# Designing a minibinder for a DUF3775 domain-containing protein from Hyphomicrobiales

Target sequence: MLTLDPGKVCRIVARARALDTGRPENFPEDRARRELLEIIRTLNEREQVELVALCWVGRRTYAPEEWEEALSEARAAHSERTAEYLAGLPLLADCLEGGLARFGQGCSGFEDGNL

Starting binder sequence: SVADEFERIRDLIAEVAREYLREHPGVDEERERRVEDLIEETRSFEVELRFGLSPRLQRRFIRVLARDLFSLVQDDDEKVERVQRLIAMLDRVD

This is the structural model for those sequences.
Amino acid sequence: MLTLDPGKVCRIVARARALDTGRPENFPEDRARRELLEIIRTLNEREQVELVALCWVGRRTYAPEEWEEALSEARAAHSERTAEYLAGLPLLADCLEGGLARFGQGCSGFEDGNL
Amino acid sequence: SVADEFERIRDLIAEVAREYLREHPGVDEERERRVEDLIEETRSFEVELRFGLSPRLQRRFIRVLARDLFSLVQDDDEKVERVQRLIAMLDRVD
Repeated sequence: MLTLDPGKVCRIVARARALDTGRPENFPEDRARRELLEIIRTLNEREQVELVALCWVGRRTYAPEEWEEALSEARAAHSERTAEYLAGLPLLADCLEGGLARFGQGCSGFEDGNL
Repeated sequence: SVADEFERIRDLIAEVAREYLREHPGVDEERERRVEDLIEETRSFEVELRFGLSPRLQRRFIRVLARDLFSLVQDDDEKVERVQRLIAMLDRVD
């Protein structure tokens, strides 16, 4: 079962959106990537593994019913490079939101602040 | 290698998707966006390889791309046939 705090996921989504939209001249890509990496690196190993599995569920590599299998594979692949892997995914924000939705959760309205 | 075969199939999926967009400039906006997102997802395969995904997971990743593309190009019989062949190729990779 997904135990990762949805609020933590949604903060990561917000940072990943900044990278995806290529925030223009006002926010360098290196800084945005560093901030995303820093947030992910504050998570413990279990949380990072759950984030990876959540991405895979969101992109439908695994069904939500296959959650334990996704965790097992994410745990097997986990290393010091997990944060860099996540930060390098071009659709990370979409994958994480999609994964939350498959577990009946979401970031909408809450993150925008202006819904 | 197995990874090389998966990369080739991924490239062919992306090629079908790009040709579909070029040949269907008036397709509805939602489908166009979903095909564009799919093309972007094919780019992540290199990141997946560097992360060290198992061949089993690599196959799952590519199968999702192929199935999604299959559903998106149903109005183009030639593209449907090409995606079906790619799925068959994928299932044969050892």

All structures and binding changes here are computed predictions, not measurements.

## Helix 2 and its neighbors

What do arginine in place of Glu40 and tyrosine in place of Phe51, both in the binder's helix 2, do to the complex? They greatly strengthen it in the prediction. Position 40 moves from the target's Pro90 to Leu91, and its reversed charge allows a salt bridge with Asp20. Tyr51 gives up the target's Val52 and Trp56 but reaches Arg81 and hydrogen-bonds to Thr82 and the Ala77 backbone. Either replacement could be responsible, and both enter the baseline, the best design so far.

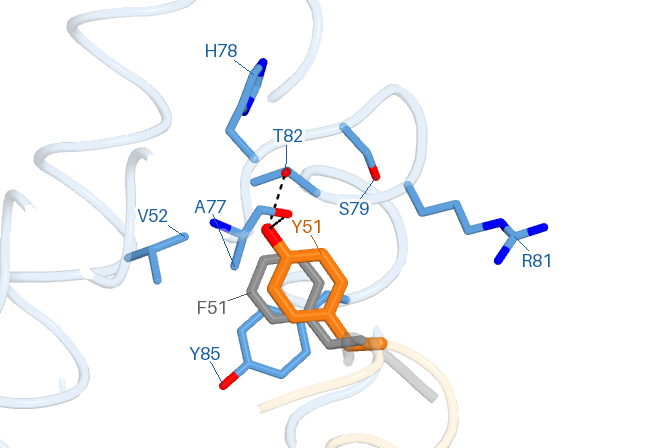
Tyrosine (orange) in place of Phe51 (gray), with target residues including Ala77, Thr82 and Tyr85 in blue. Only one of the repeated predictions is pictured each time, with dashes for its possible hydrogen bonds; some don't hold up in repeat predictions, and the text doesn't count them.

Does a variant with glutamate in place of Asp37 and glutamine in place of Tyr51 lose affinity? Yes, predicted affinity falls sharply. Glu37, in helix 2, reaches the target's Leu91 but remains near the like-charged Asp94. Gln51 keeps the target's Tyr85 and the Ala77 backbone bond, yet loses Arg81 and Thr82, perhaps because an amide offers less nonpolar surface. The baseline stays.

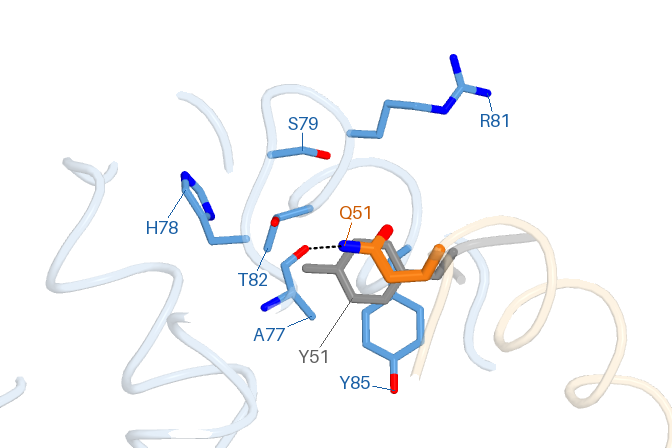
Glutamine in place of Tyr51, near the target's Ala77, Thr82 and Tyr85.

Should we expect tyrosine in place of both Leu53, in the binder's loop, and Phe61, in helix 3, to boost binding? No, expect a decline. Tyr53 adds hydrogen bonds to the target's Trp56 and Arg59, while Tyr61 rests on Arg59 as before. However, the binder's Val47 leaves the target's Gly88 and Leu89, and Tyr51 loses its backbone bond. The new bonds may come at the expense of the surrounding fit, and neither replacement is kept.

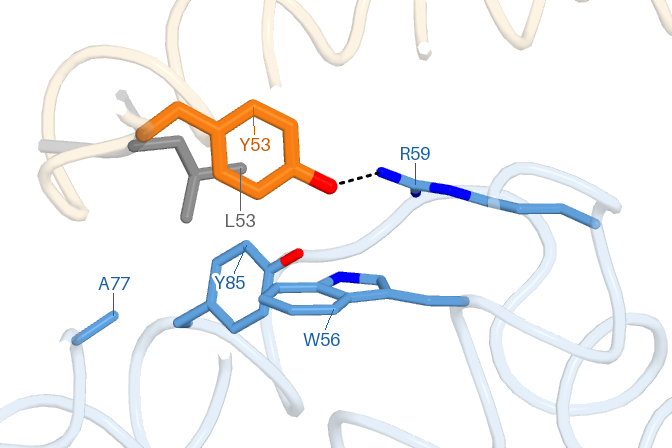
Tyrosine in place of Leu53, near the target's Trp56 and Arg59.

Would phenylalanine in place of Tyr51, with glutamine in place of Arg60 in helix 3, hurt the binder's grip? Yes, modelled binding is much weaker. Phe51 returns to its original contacts, without hydrogen bonds. Neutral Gln60 only leans on the target's Thr61, losing arginine's backbone bond there, its Tyr62 contact and its salt bridge to Glu66. The binder's Arg56 also loses a bridge to the target's Glu73. With polar links gone at both sites, the cause is unclear. The baseline stands.

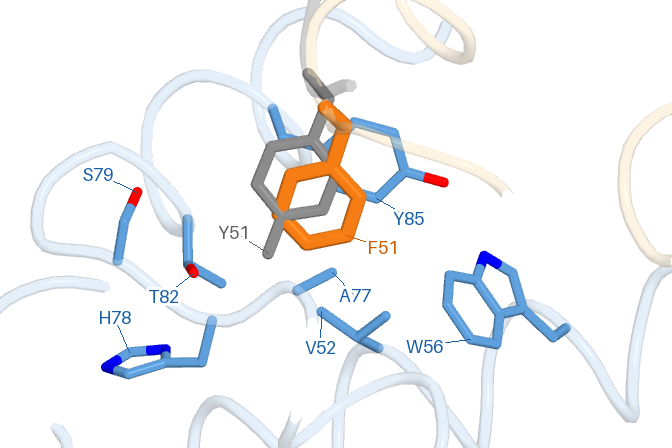
Phenylalanine in place of Tyr51, near the target's Val52, Trp56 and Tyr85.

Does tyrosine in place of Leu53, with methionine in place of Val64 in helix 3, strengthen or weaken the complex? It is predicted to weaken it. Met64 lies against the target's Arg60 as valine does. Tyr53 spreads from the target's Trp56 onto Ala77 and Tyr85, while the binder's Tyr51 leaves Ala77. Both variants with Tyr53 disturb Tyr51, suggesting that the rings compete for space, though neither isolates the effect. This pair is dropped.

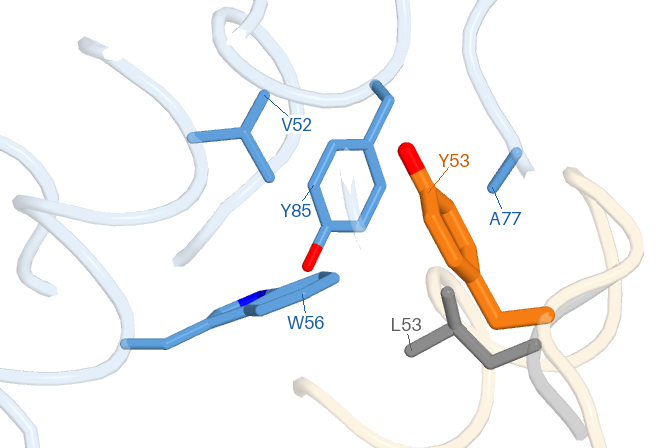
Tyrosine in place of Leu53, near the target's Trp56, Ala77 and Tyr85.

How does phenylalanine in place of Tyr51 rate alongside glutamate in place of Leu57 in helix 3? Very harmful, by the prediction. Position 51 again loses its hydrogen bonds. Leu57 covers the target's Trp56 and Tyr62, whereas glutamate leaves Trp56, hydrogen-bonds to Tyr62 and sits against Glu73. Trading nonpolar packing for like-charge repulsion plausibly adds to the loss. The baseline is unchanged.

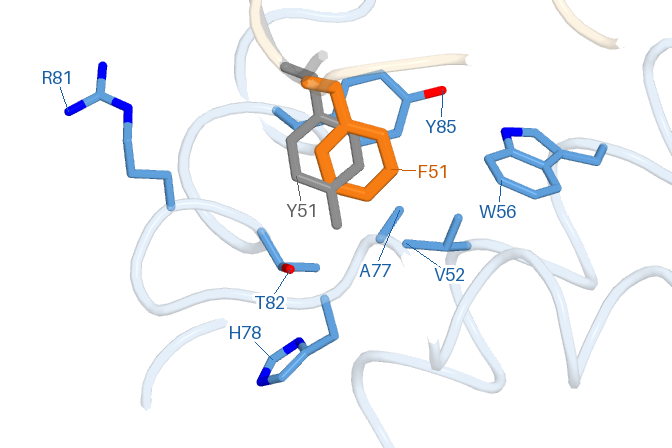
Phenylalanine in place of Tyr51, near the target's Trp56, Ala77 and Thr82.

## Around the target's Arg59 and Leu91

What do lysine in place of Arg40 and glutamine in place of Glu48, both in helix 2, do to the strength of the complex? Nothing notable is predicted. Lys40 touches the target's Pro90 and Leu91 without bridging to Asp20. Gln48 stays against the target's Tyr85 but loses its hydrogen bond there and the salt bridge to Arg59. Neither bridge appears essential, and the baseline is retained.

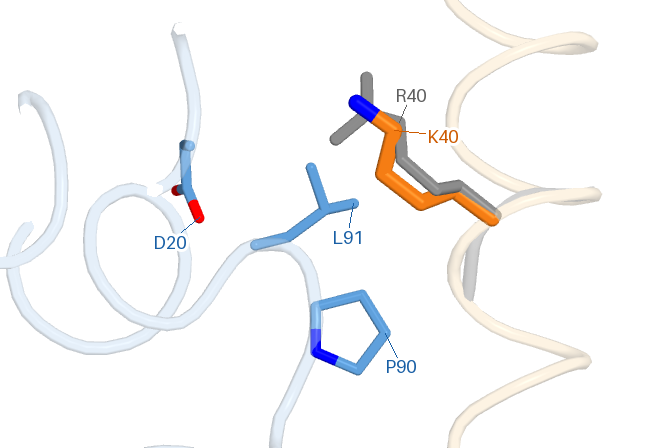
Lysine in place of Arg40, near the target's Asp20, Pro90 and Leu91.

Does a variant with leucine in place of Glu41, in helix 2, and glycine in place of Val64 lose affinity? No, it gains predicted affinity. Leu41 exchanges a salt bridge with the target's Arg59 for packing against that residue, and keeps Leu91. Leucine may suit the nonpolar surface formed by Leu91 and the arginine's carbon chain. Gly64 only grazes the target's Arg60, where valine makes firm contact. Their contributions cannot be separated, and both join the baseline.

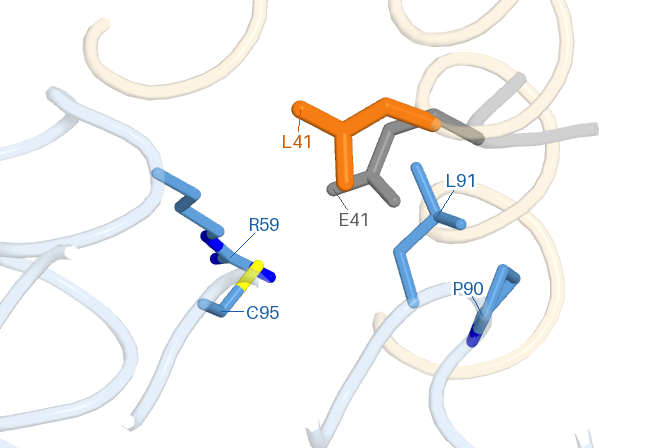
Leucine in place of Glu41, near the target's Arg59 and Leu91.

Should we expect methionine in place of Leu57 and glutamine in place of Asp68, both in helix 3, to boost binding? No, expect little change. Met57 extends from the target's Trp56 to Tyr62 and Glu73. Gln68 swaps a salt bridge with the target's Arg60 for a hydrogen bond to the Arg59 backbone. Gains and losses may balance, and neither replacement is carried forward.

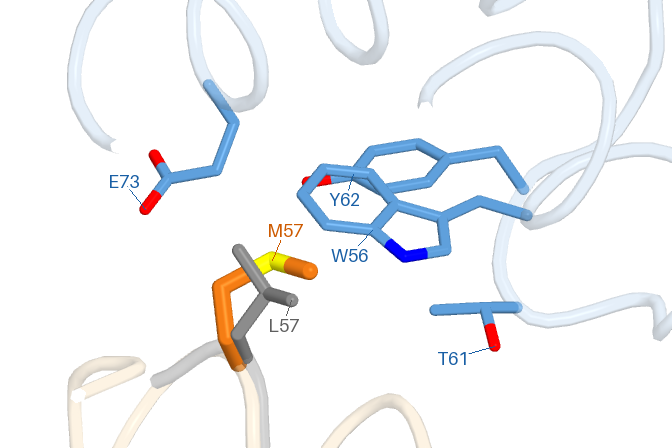
Methionine in place of Leu57, near the target's Trp56, Tyr62 and Glu73.

Would aspartate in place of Glu48 hurt the binder's grip? No, it is predicted to improve it. Aspartate keeps the salt bridge to the target's Arg59, along with the hydrogen bond and packing at Tyr85, while the binder's Leu53 regains the target's Trp56. The shorter acid may hold the same partners with less flexibility, though the contacts barely distinguish the two. Asp48 enters the baseline.

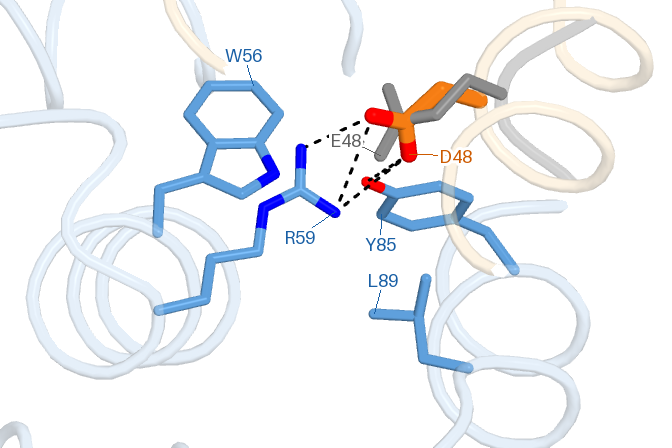
Aspartate in place of Glu48, near the target's Arg59 and Tyr85.

## Helix 3 and the patch around the target's Trp56 and Tyr85

Does serine in place of Phe61 strengthen or weaken the complex? Neither, in the prediction. The ring's packing on the target's Arg59 gives way to glancing contact with Arg59 and Thr61. The binder's Leu41 also leaves Arg59, while its Ser44 gains the target's Pro90. The ring seems dispensable, but the baseline keeps it.

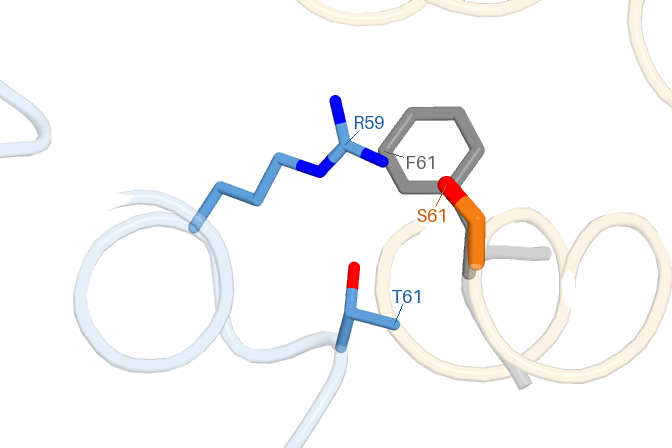
Serine in place of Phe61, near the target's Arg59 and Thr61.

How do serine in place of Asp37 and methionine in place of Leu57 rate? Most likely neutral for predicted binding. Ser37 removes a negative charge near the target's Asp94 but also most of the contact with Leu91. Met57 adds the target's Tyr62 to leucine's Trp56 and Glu73. A second level result with methionine suggests it is an acceptable nonpolar substitute. The baseline stays.

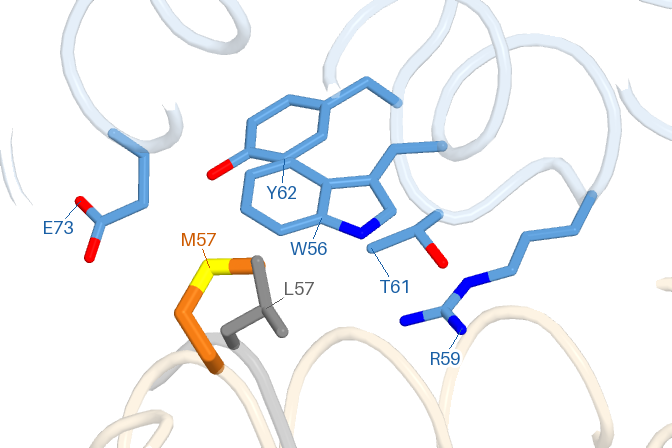
Methionine in place of Leu57, near the target's Trp56, Tyr62 and Glu73.

What do proline in place of Asp48 and histidine in place of Leu57 do to the complex? They weaken it in the prediction. His57 keeps the target's Trp56 and Glu73 and adds a hydrogen bond to Tyr62. Pro48 loses both Arg59 and Tyr85 on the target, and nearby Val47 slips off Gly88 and Leu89. Proline may distort helix 2, although histidine could share the blame. Neither is kept.

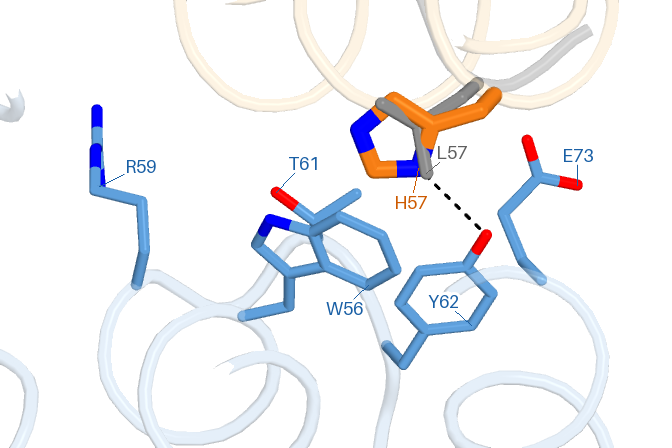
Histidine in place of Leu57, near the target's Trp56, Tyr62 and Glu73.

Does a variant with lysine in place of Arg43, in helix 2, and alanine in place of Leu53 lose affinity? No, predicted affinity is preserved. Either side chain at 43 just brushes the target's Pro90. Ala53 gives up the target's Trp56 and Tyr85, while the binder's Tyr51 regains hydrogen bonds to Ala77 and Thr82, possibly compensating. The baseline holds.

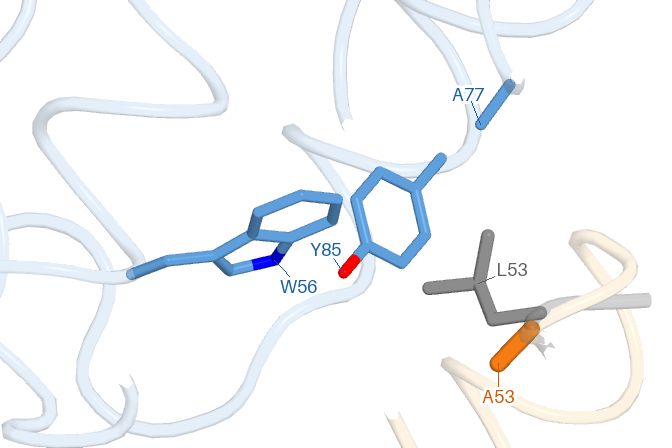
Alanine in place of Leu53, near the target's Trp56 and Tyr85.

Should we expect asparagine in place of Arg40 and methionine in place of Tyr51 to boost binding? No, expect about the same. Asn40 touches the target's Leu91, which is all arginine now does. Tyr51 in this baseline lies against the target's Arg81, Glu84 and Tyr85 without hydrogen bonds, and methionine keeps Arg81 and Tyr85. Packing on that pair may matter more here than a hydroxyl. Neither replacement is adopted.

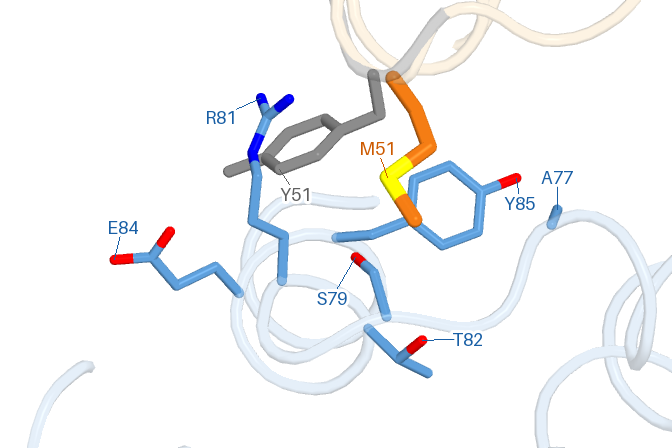
Methionine in place of Tyr51, near the target's Arg81, Glu84 and Tyr85.

Would histidine in place of Arg60 and aspartate in place of Phe61 hurt the binder's grip? Yes, a large loss is predicted. His60 keeps the target's Tyr62 and the Thr61 backbone bond but loses salt bridges to Glu66 and Glu69. Asp61 gains a bridge to the target's Arg59 and a hydrogen bond to Thr61. Shorter and largely uncharged, histidine probably suits the acidic pair poorly, though Asp61 may also contribute. The baseline stands.

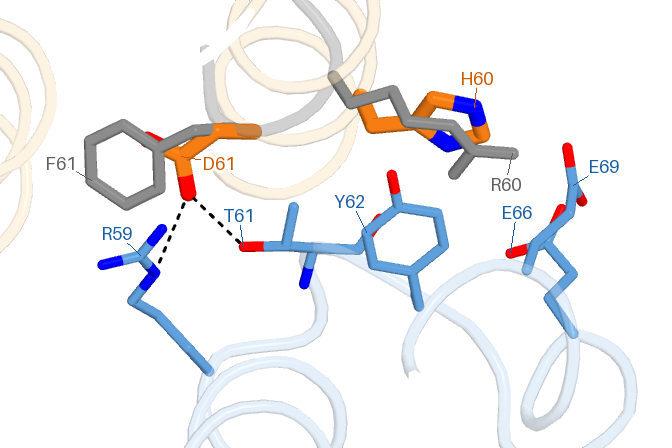
Histidine in place of Arg60 and aspartate in place of Phe61, near the target's Arg59, Thr61, Glu66 and Glu69.

Does arginine in place of Asp68 strengthen or weaken the complex? The prediction shows neither. A salt bridge with the target's Arg60 becomes a like-charge encounter, although packing persists. Tolerance of this reversal suggests that charge matters little at this end of the interface. Asp68 stays.

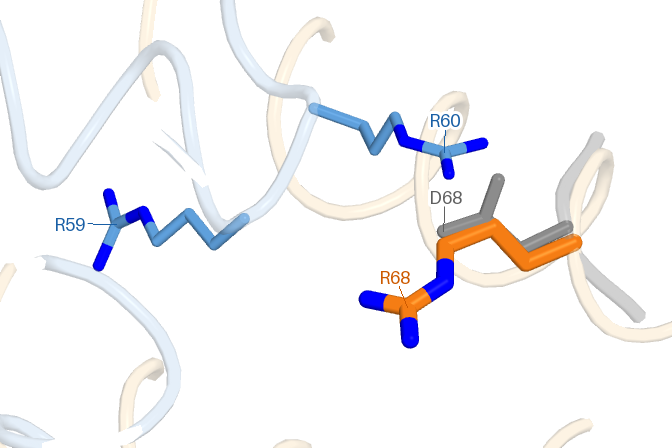
Arginine in place of Asp68, near the target's Arg59 and Arg60.

How do glycine in place of Tyr51 and glutamate in place of Phe61 rate? Most likely harmful to predicted binding. Gly51 has no side chain to cover the target's Arg81, Glu84 and Tyr85. Glu61 rests on the target's Arg59 as the ring does, without forming a salt bridge. The emptied patch is a plausible cause, but is not tested alone. Both are dropped.

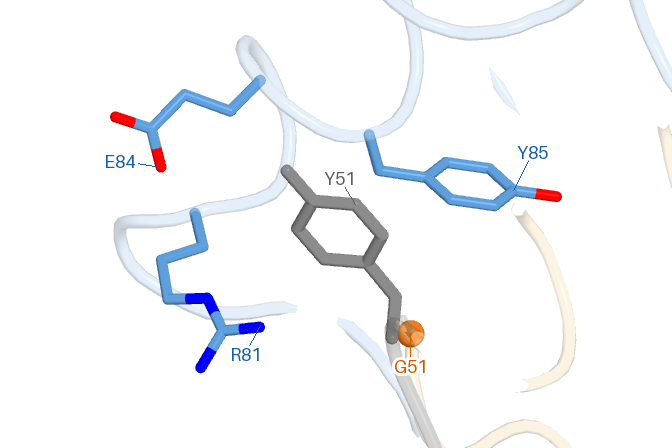
Glycine in place of Tyr51, near the target's Arg81, Glu84 and Tyr85.

What does leucine in place of Phe61 do to the strength of the complex? It greatly weakens it in the prediction. The side chain shifts from the target's Arg59 to Thr61, and the binder's Leu41, Asp48 and Tyr51 lose packing on Arg59, Tyr85 and Arg81, respectively. Because serine is tolerated, losing the ring is not a sufficient explanation. Leucine may unsettle the wider fit, but the contacts leave the size of the loss unexplained. Phe61 stays.

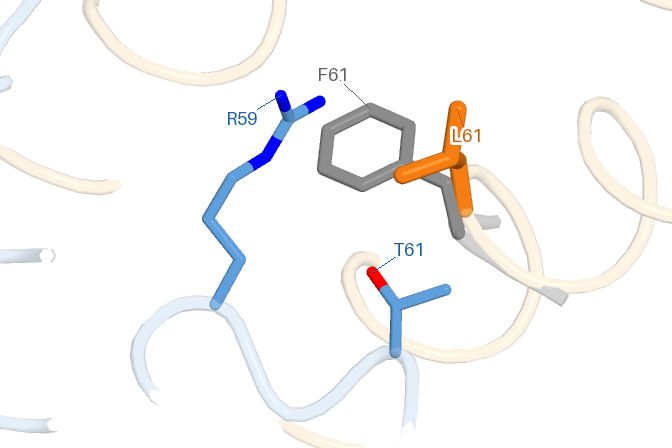
Leucine in place of Phe61, near the target's Arg59 and Thr61.

## What this target wants from a binder

The best design carries Arg40, Leu41, Asp48, Tyr51 and Gly64. It is predicted to bind far better than the start, with a confidently modelled interface.

Final binder sequence: SVADEFERIRDLIAEVAREYLREHPGVDEERERRVEDLIRLTRSFEVDLRYGLSPRLQRRFIRGLARDLFSLVQDDDEKVERVQRLIAMLDRVD

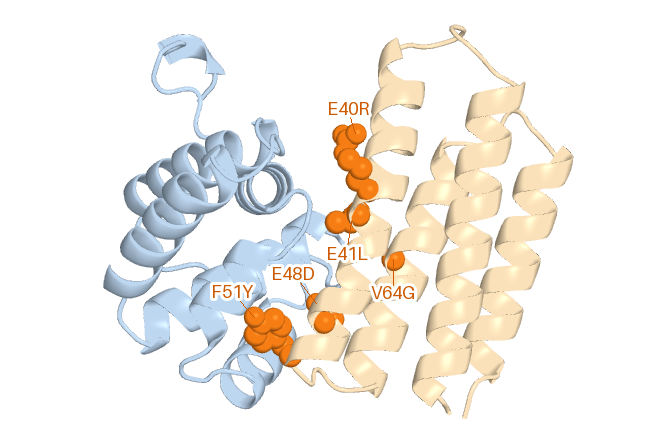
The final complex, with the target pale blue, the binder pale orange and side chains that differ from the start as orange spheres.

On the binder's helix 2, the predictions favor tyrosine at 51, or methionine in the later baseline, covering the target's Arg81 and Tyr85. They favor aspartate over glutamate at 48, facing the target's Arg59 and Tyr85, the only gain traced to a single replacement. Leucine at 41, against the target's Arg59 and Leu91, is favored together with glycine at 64.

On helix 3, they favor leucine or methionine at 57 over the target's Trp56, arginine at 60 facing its Glu66 and Glu69, and phenylalanine at 61, where serine is also tolerated. Binder positions 37, 40, 43 and 68 each accept some change.

The clearest thing to avoid is leucine at 61. Paired replacements also cast doubt on proline at 48, glutamine, phenylalanine or glycine at 51, tyrosine at 53, glutamate at 57, an acid at 61 and any loss of the binder's Arg60. New hydrogen bonds alone do not ensure better predicted binding when packing or charge pairing is lost nearby.